Substitutions in an antibody Fv against a putative transcription regulator from Bifidobacterium subtile

The starting design is an antibody Fv of 227 residues, modelled against a largely helical surface of a putative transcription regulator from Bifidobacterium subtile. All structures and binding outcomes here are a computer model's predictions, not measurements.

Target: MHAARMSVRHGEYCPLDCTLGILSGKWKSIIVCRLMHEPLHFGEIHRSIPSCPKRTLAMQLAELEEDGIVARQVEHEGAVIRTRHSLTESGASLATIVRQMDEWGMEYLSRLSTLPDKTVQAA

Starting design: VH: EVQLVESGGGLVQPGGSLRLSCEASEITLKFYDLNWVRQAPGKGLEWVSIISTDGDIYYADSVKGRFTISRDNSKNTMYLQMNSLRAEDTAVYYCARSFSGSSRLFWGQGTLVTVSS VL: QSVLTQPPSVSAAPGQKVTISCSGSSSDVNLYVLSWYQQLPGTAPKLLIYDAIFRLSGIPDRFSGSKSGTSATLGITGLQTGDEADYYCGTWDDSLKSFVFGGGTKLTVL

Predicted structure:
């Protein structure tokens, strides 16, 4: 089956699918969490997520920017040009939800760990 | 109640060996990075070793070549083989787990190792 | 070697506020994933704050964490005599391939 995002039926669409789509990708939720601390330049984000390849980081930041979650600002420090990334107002409100997902995940992993390996199921 | 229970501590002479165990209840250890952290009497915390879920192993410089960390997922147990013990290895040894890719340590209660003549 | 530096002690009266700093020695120290631990006398360390700023569920909201520049800070308001403990910061240092702790801070409640 083709992995269509979401079908619109007579003007209906699912707000949950919108939220899940914004966070799609392995690193987007982590990027949002890092930017909760402060605005960061690209290199600073990468150092805080060293397992994320630089090309993947750039791509997922661009997608978050396109979706209005992250703002990008070009800064000049003398002859040096750097980009700074920050959460938008929408991004900051989404970040609160992502934090709650992390807490839920910690509790979930604790419950999952009480089941036999080969019979473990996600809730 | 999730618990990490260390055992195998005791009194040993310099140059001797001990094997510490950390057994978990109510969690399956294979899903976690596992650490040993020690604390000499009246001193701060000193990280000793980690074994990751992917099997990567690292040691503090002070124990490299003398200590060996391992895990047996079928027994839900982590081990620390300590050889060539020195007086400076005297400490309470804690087992600590973390979610993979995080620095969030959850600790056991510790087992005392005393290295003395 | 002091990858993470903490003051050796702090003190204040009950009801007051204290802060405990944790300073990283280089940019390789990832303060964004830094944790704070409380060690009450005779007990194992207990996780209080993770990822520099988030309080673990069940920890009173008078404990807080923050990060600015190369420092992380643990804040404790409304001090109680039961808060008397050693406090440690810790994180993974990828350049050393080691978990590192600060030297610890003894909090005395006078």
């Amino acid at each position: 089956m083709h992995a269509a995002r979401m079908s619109v039926r007579h003007g209906e669409y699912c707000p949950l699918d919108c939220t899940l789509g914004i966070l799609s990708g392995k690193w987007k939720s982590i990027i949002v969490c890092r930017l909760m601390h402060e605005p960061l330049h690209f290199g600073e984000i990468h150092r805080s997520i060293p397992s994320c390849p630089k090309r993947t980081l750039a791509m997922q930041l661009a997608e978050l920017e396109e979706d209005g979650i992250v703002a990008r600002q070009v800064e000049h420090e003398g002859a040096v040009i750097r980009t700074r990334h920050s959460l938008t107002e929408s991004g900051a409100s989404l970040a609160t939800i992502v934090r709650q997902m992390d807490e839920w995940g910690m509790e979930y992993l604790s419950r999952l760990s009480t089941l036999p390996d080969k019979t473990v199921q996600a809730a | 109640e999730v618990q990490l229970v260390e055992s195998g501590g005791g009194l040993v002479q310099p140059g001797g060996s001990l094997r510490l165990s950390c057994e978990a209840s109510e969690i399956t250890l294979k899903f976690y990075d596992l650490n040993w952290v020690r604390q000499a009497p009246g001193k701060g915390l000193e990280w000793v070793s980690i074994i990751s879920t992917d099997g990567d192993i690292y040691y503090a410089d002070s124990v490299k070549g003398r200590f060996t960390i391992s895990r047996d997922n079928s027994k839900n147990t982590m081990y620390l083989q300590m050889n060539s013990l020195r007086a400076e290895d005297t400490a309470v040894y804690y087992c600590a787990r973390s979610f993979s890719g995080s620095s969030r340590l959850f600790w056991g209660q510790g087992t005392l190792v005393t290295v003395s003549s | 070697q002091s990858v993470l530096t903490q003051p050796p002690s702090v003190s204040a009266a009950p009801g007051q506020k204290v802060t405990i700093s944790c300073s990283g020695s280089s940019s390789d120290v990832n303060l964004y994933v830094l944790s704070w631990y409380q060690q009450l006398p005779g007990t194992a360390p207990k996780l209080l704050i993770y990822d520099a700023i988030f309080r673990l569920s069940g920890i009173p909201d008078r404990f807080s964490g923050s990060k600015s520049g190369t420092s992380a800070t643990l804040g404790i308001t409304g001090l109680q005599t039961g808060d008397e403990a050693d406090y440690y910061c810790g994180t993974w240092d990828d350049s050393l391939k080691s978990f590192v702790f600060g030297g610890g801070t003894k909090l005395t409640v006078l």

The prefixes H: and L: mark the antibody's heavy and light chains, and unprefixed residues belong to the target. Numbering runs sequentially along each chain.

The heavy chain meets the target's C-terminal region. H:F99 rests against M106 and L109, while H:R104 and H:K30 form salt bridges with D102 and D117. In the light chain, L:Y32 lies among R34, H37, L40 and S48, CDR-L2 covers H37 and R99, and L:K67 pairs with E38. This design is the first baseline, and each step modifies the baseline current at the time.

Step 1. H:Y32→F/H:R104→F/L:Y32→T alters both chains. H:Y32 grazes L109 and S110, H:R104 pairs with D102 and leans on M106, and L:Y32 hydrogen-bonds to E38 from its place beside R34 and H37. Upon these substitutions, the complex is predicted to form far less readily, and the baseline stands. No reliable pose emerges. Removing the salt bridge and the large light-chain ring could each contribute.

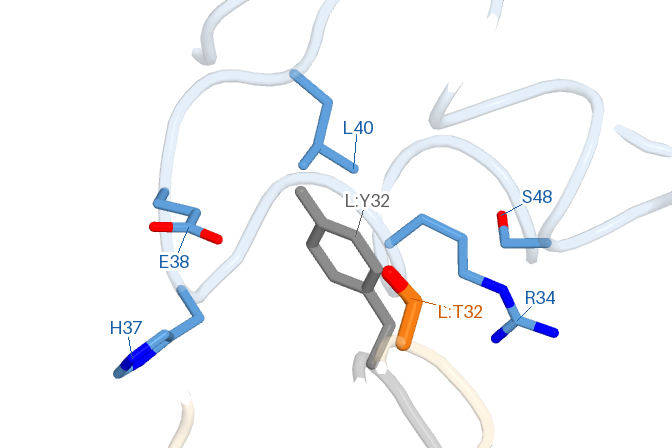
L:Y32→T beside R34, H37, E38, L40 and S48, with the old side chain gray, the new one orange and target residues blue. Each close-up shows one of several predicted models, with close polar atoms joined by dashes; the text goes by what most predictions agree on, which may be fewer bonds.

Step 2. H:F99→V replaces the CDR-H3 ring that lies on M106 and L109. Carrying valine, the binder is expected to attach far less firmly, so phenylalanine stays. The model cannot place this variant with confidence. A short, branched side chain probably cannot cover these hydrophobic residues, which sit one helical turn apart.

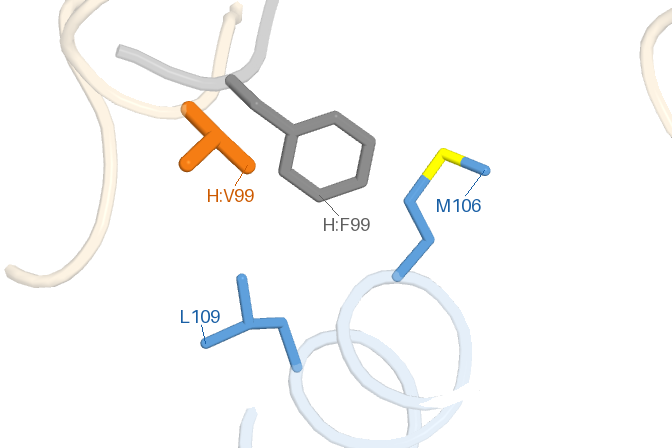
H:F99→V with M106 and L109.

Step 3. H:E26→N removes a charge from CDR-H1, where the glutamate only brushes S110 and S113. The mutant should, by prediction, bind about as well as the baseline, and it is not adopted. Asparagine brushes the same serines and also T114, which suggests that neither side chain contributes much.

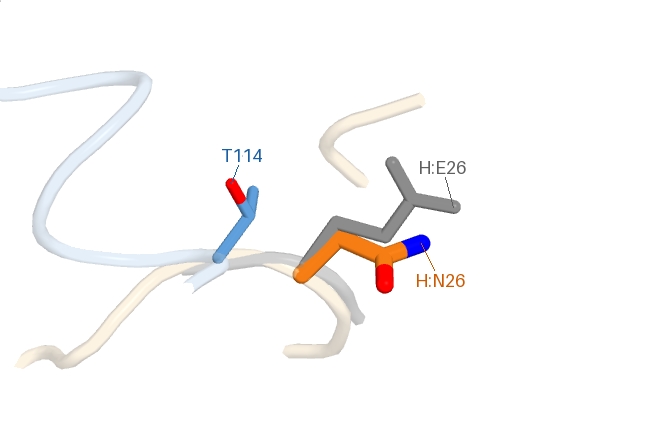
H:E26→N with T114.

Step 4. H:F99→L puts an aliphatic side chain in place of the ring on M106 and L109. The predicted effect is that binding gets much weaker, and the baseline is unchanged. No dependable pose is found. Since leucine is also hydrophobic and fairly large, the site appears to need the reach or flat face of a ring.

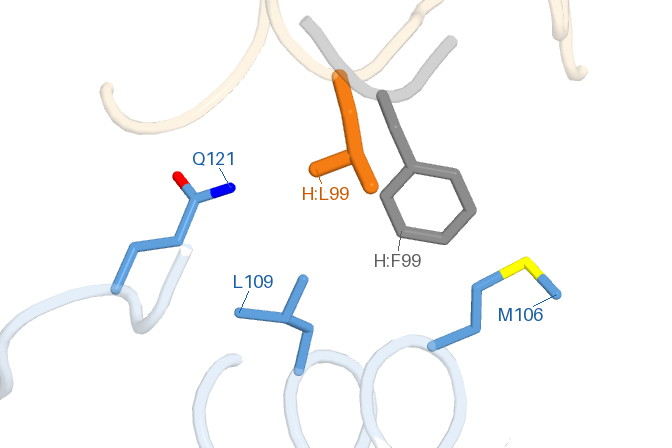
H:F99→L with M106, L109 and Q121.

Step 5. H:F99→Y adds a hydroxyl to the same ring over M106 and L109. The predicted outcome is a gain of affinity, and this variant becomes the baseline. Tyrosine keeps both contacts, consistent with a preference for an aromatic residue, and elsewhere L:D28 gains a salt bridge with R47. The hydroxyl has no evident partner, so the benefit may come from a small shift in how the Fv sits.

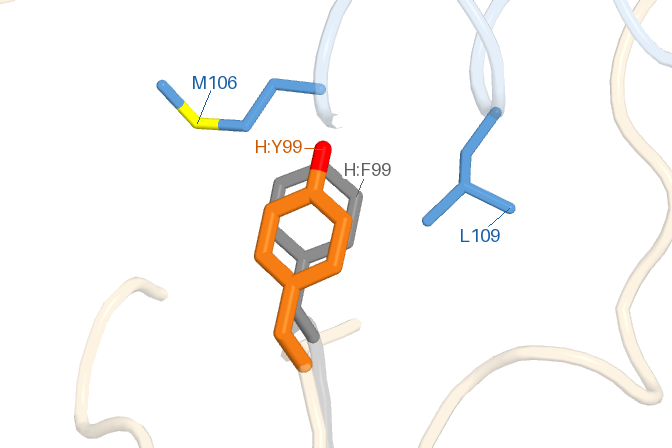
H:F99→Y with M106 and L109.

Step 6. H:Y32→N/H:S52→E/L:D28→N spans three loops. H:Y32 now hydrogen-bonds to the L109 backbone, H:S52 has no steady partner, and L:D28 pairs with R47. The computed consequence is greatly weakened binding, and the set is discarded. Without a trustworthy pose the cause is uncertain, but asparagine may fall short of L109 from H:32 and cannot form a salt bridge at L:28.

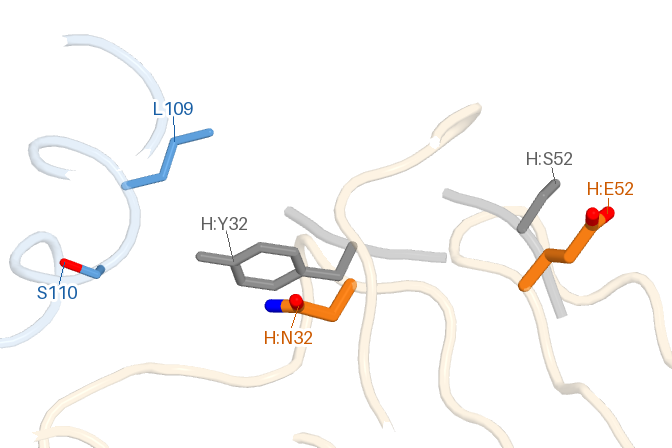
H:Y32→N/H:S52→E with L109 and S110.

Step 7. H:Y32→W/L:S27→E/L:A52→Q enlarges the residue bonded to the L109 backbone and those that skim R47 and H37, respectively. With these changes, the modelled complex forms less readily, so the baseline holds. L:E27 gains a salt bridge and a backbone hydrogen bond with R47, and L:Q52 still only skims H37. However, H:W32 makes no steady contact, and the L:D51 backbone loses its hydrogen bond to H37. These losses apparently outweigh the new charge pair.

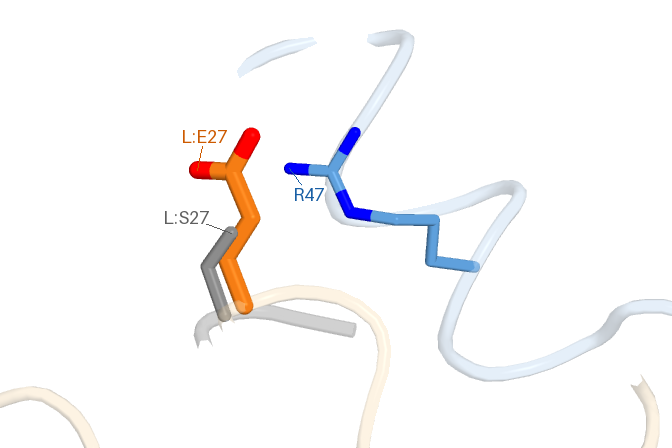
L:S27→E with R47.

Step 8. H:E26→N recurs, now alongside H:Y99, with the glutamate loosely touching S110, L112 and S113. Carrying asparagine, the binder is predicted to attach with about equal firmness, and glutamate is retained. The H:N26 backbone forms a hydrogen bond with S113, which may add little because it replaces a bond to water.

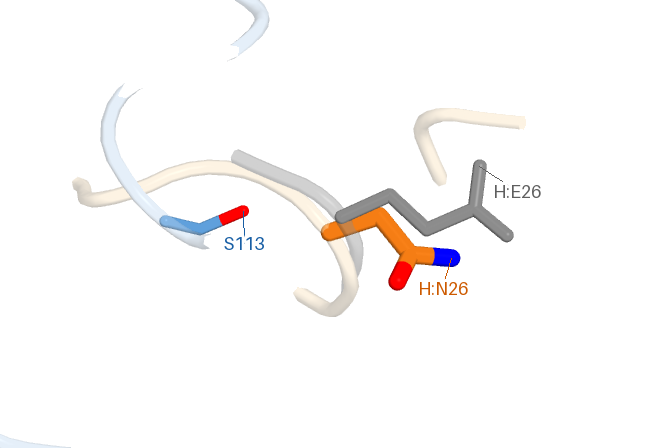
H:E26→N with S113.

Step 9. L:Y32→V/L:I53→V/L:F54→Y affects CDR-L1 and CDR-L2. L:Y32 contacts R34, H37, E38, L40 and S48, L:I53 rests on H37, and L:F54 meets M36 and R99. The mutant is expected to bind less avidly than the baseline and is dropped. L:V32 loses H37 and E38, L:V53 keeps H37, and L:Y54 retains only R99. Hydrogen bonds from L:N30 to S48 and L:D51 to H37 also disappear. New heavy-chain backbone bonds to S113 and R34 seem not to offset the looser light-chain fit.

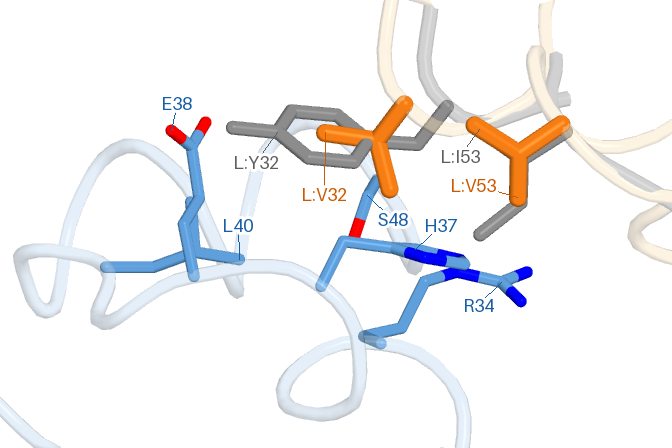
L:Y32→V/L:I53→V with R34, H37, E38, L40 and S48.

Step 10. H:E26→I/H:I27→S/H:G101→Y affects CDR-H1 and CDR-H3. H:E26 makes only glancing contacts, H:I27 lies against S110, and H:G101 has no lasting contact. The predicted effect is that binding gets stronger, and all three substitutions enter the baseline. H:Y101 lies against K26, W27 and I30 and hydrogen-bonds to K26. H:I26 bonds backbone to backbone with T114, H:S27 bonds to the S110 backbone, and H:V2 and H:T28 settle against S110 and L112. The added ring and the closer CDR-H1 fit may both help, but their shares cannot be separated.

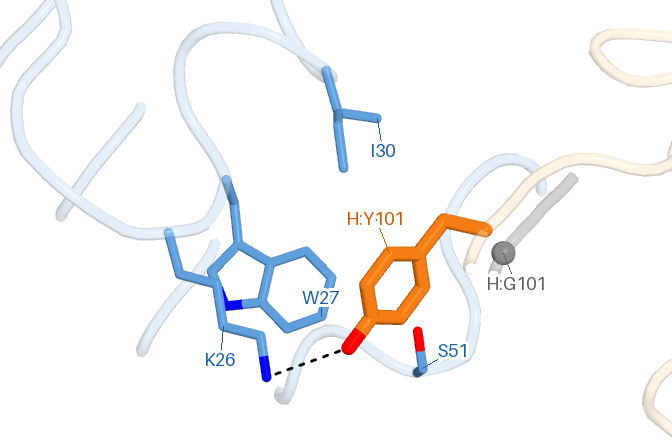
H:G101→Y with K26, W27, I30 and S51.

Step 11. H:T28→F/H:Y99→S/H:Y101→L replaces a threonine held against L112 and S113, the ring on M106 and L109, and the ring on K26, W27 and I30. The predicted outcome is a large loss of affinity, leaving the baseline intact. H:F28 still touches L112, but neither H:S99 nor H:L101 holds any steady contact. CDR-H1 loses hydrogen bonds to S110 and T114, and L:D51 comes near the like-charged D102. Losing the CDR-H3 rings probably lets the Fv shift.

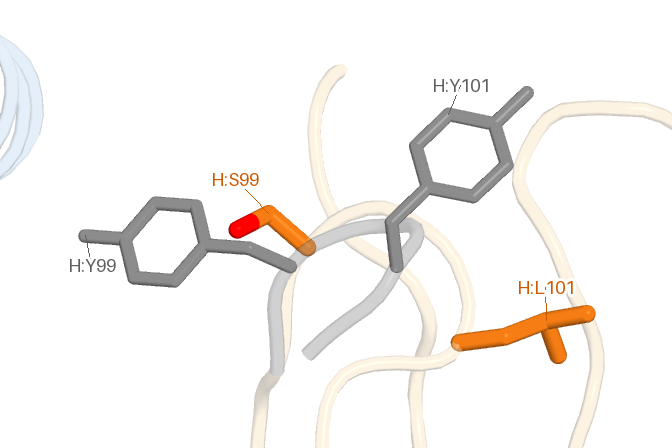
H:Y99→S/H:Y101→L, with the old binder laid onto the new pose and no target residue near enough to draw.

Step 12. L:S27→D/L:Y32→K/L:F54→L changes the serine grazing R47, the tyrosine by R34, H37 and E38, and the phenylalanine on M36 and R99. The modelled consequence is severely weakened binding, and none is kept. L:D27 finds no stable partner, and L:L54 keeps only R99. L:K32 touches L40 and pairs with E44 but leaves R34 and H37, perhaps because a positive charge fits poorly beside arginine. Some heavy-chain contacts with L112 and T114 are lost too.

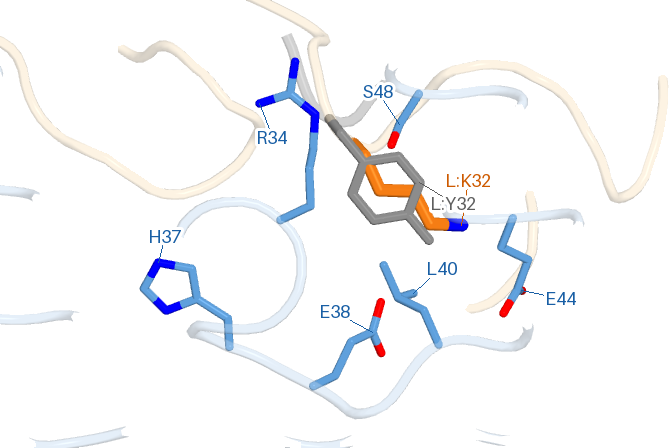
L:Y32→K with R34, H37, E38, L40, E44 and S48.

Step 13. H:R104→Y/L:N30→T/L:Y32→D replaces the arginine paired with D102, the asparagine bonded to the S48 backbone, and the tyrosine by R34 and H37. Upon these substitutions, the complex is predicted to form much less readily, so the baseline remains. H:Y104 merely grazes D102 and M106, and L:T30 touches R47 and S48 without the hydrogen bond. L:D32 makes faint contact with L40, E44 and S48, while bonds to H37, L109 and T114 vanish elsewhere. The missing salt bridge and an acid placed near E44 are plausible causes.

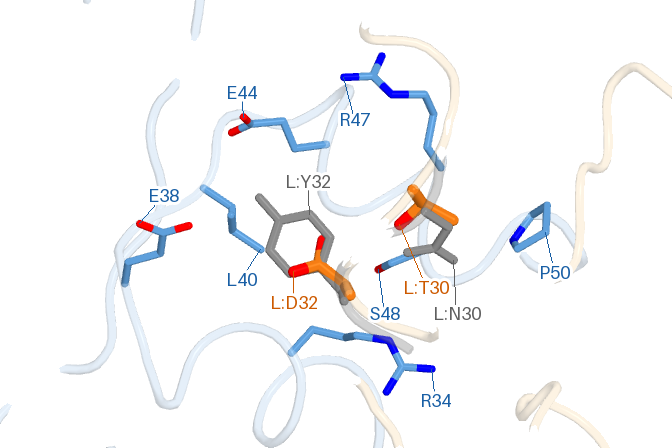
L:N30→T/L:Y32→D with R34, E38, L40, E44, R47, S48 and P50.

Step 14. H:S27→T/H:F31→W/H:Y99→R alters the serine bonded to S110, the ring on L109 and L112, and the ring on M106 and L109. Carrying these, the binder is expected to attach far less firmly, and they are set aside. H:T27 only brushes S113, H:W31 keeps just L112, and H:R99 scarcely reaches L109. H:I26 loses its bonds to T114, and L:D51 again approaches D102. The result fits a need for an aromatic residue at H:99, although the CDR-H1 changes may share the cost.

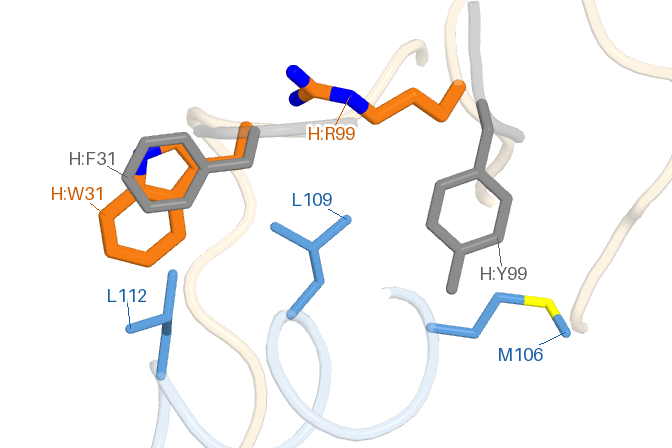
H:F31→W/H:Y99→R with M106, L109 and L112.

Step 15. L:N30→S/L:Y32→L/L:F54→I shortens the asparagine bonded to S48, the tyrosine contacting R34, H37, E38, L40 and S48, and the phenylalanine on M36 and R99. The mutant is predicted to bind more avidly than the baseline and replaces it. L:S30 has no steady contact, L:L32 holds R34 and H37, and L:I54 holds R99. L:V29 now lies against E44 and R47, while H:Y101 loses its hydrogen bond to K26. The contacts do not fully explain the gain. Smaller side chains may let CDR-L1 settle differently while leucine preserves the H37 contact that valine, lysine and aspartate lack.

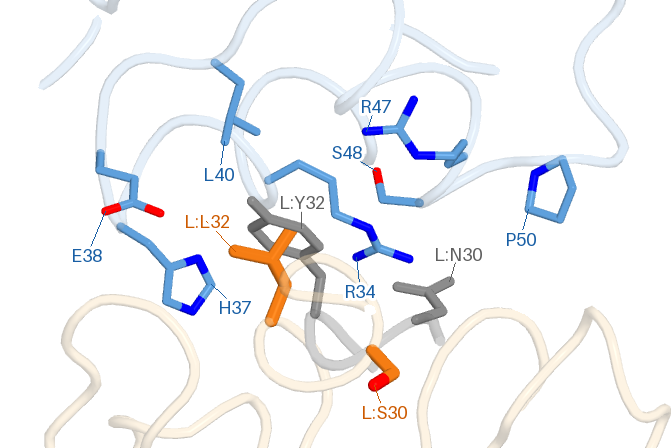
L:N30→S/L:Y32→L with R34, H37, E38, L40, R47, S48 and P50.

Step 16. H:Y32→E/L:V33→T/L:S57→R replaces the tyrosine bonded to the L109 backbone and residues that lightly touch R34 and E103. The computed effect is that binding gets weaker, so the baseline is kept. L:R57 forms salt bridges with E103 and E107, L:T33 grazes R34 and S48, and L:S30 and L:L32 gain contact with S48. However, H:E32 only skims L109, and CDR-H1 also loses its bonds to S110 and L112. Loosening this loop probably costs more than the charge pairs return.

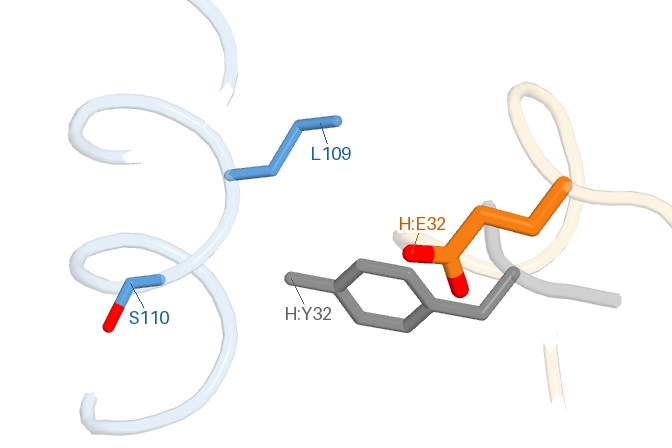
H:Y32→E with L109 and S110.

The best design is that of step 15, carrying H:E26→I/H:I27→S/H:F99→Y/H:G101→Y/L:N30→S/L:Y32→L/L:F54→I. Its interface is modelled with confidence, and its predicted binding is far stronger than that of the starting design.

Final design: VH: EVQLVESGGGLVQPGGSLRLSCEASISTLKFYDLNWVRQAPGKGLEWVSIISTDGDIYYADSVKGRFTISRDNSKNTMYLQMNSLRAEDTAVYYCARSYSYSSRLFWGQGTLVTVSS VL: QSVLTQPPSVSAAPGQKVTISCSGSSSDVSLLVLSWYQQLPGTAPKLLIYDAIIRLSGIPDRFSGSKSGTSATLGITGLQTGDEADYYCGTWDDSLKSFVFGGGTKLTVL

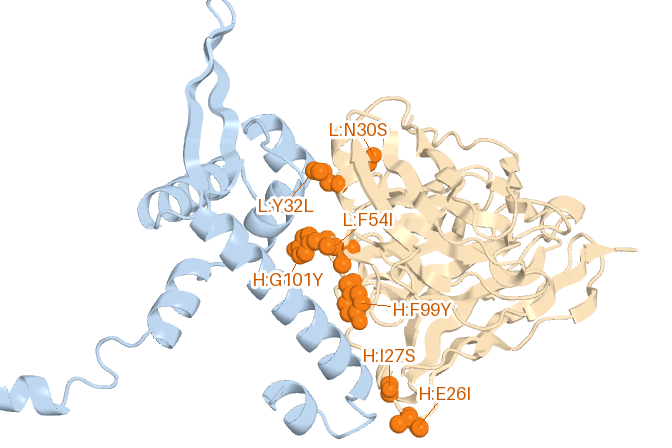
The whole final complex, with the target pale blue, the binder pale orange and side chains that differ from the start as orange spheres.

The predictions most clearly favor an aromatic ring at H:99 over M106 and L109. Single substitutions put tyrosine above phenylalanine, with leucine and valine far below. The remaining preferences are inferred from combined substitutions and are less certain. In CDR-H3 they are tyrosine at H:101 against W27 and I30, and arginine at H:104 opposite D102. In CDR-H1 they are hydrogen bonds to the target backbone from L109 to T114, made by the H:S27 and H:Y32 side chains and the H:I26 and H:T28 main chain.

In the light chain, the predictions favor a sizeable uncharged residue such as leucine or tyrosine at L:32 against R34 and H37, supported by L:D51 and L:I53 at H37 and a hydrophobic side chain at L:54 along R99. They argue against short or charged residues at L:32, against replacing H:Y32 or H:R104, and against adding peripheral salt bridges at the expense of existing packing and backbone hydrogen bonds.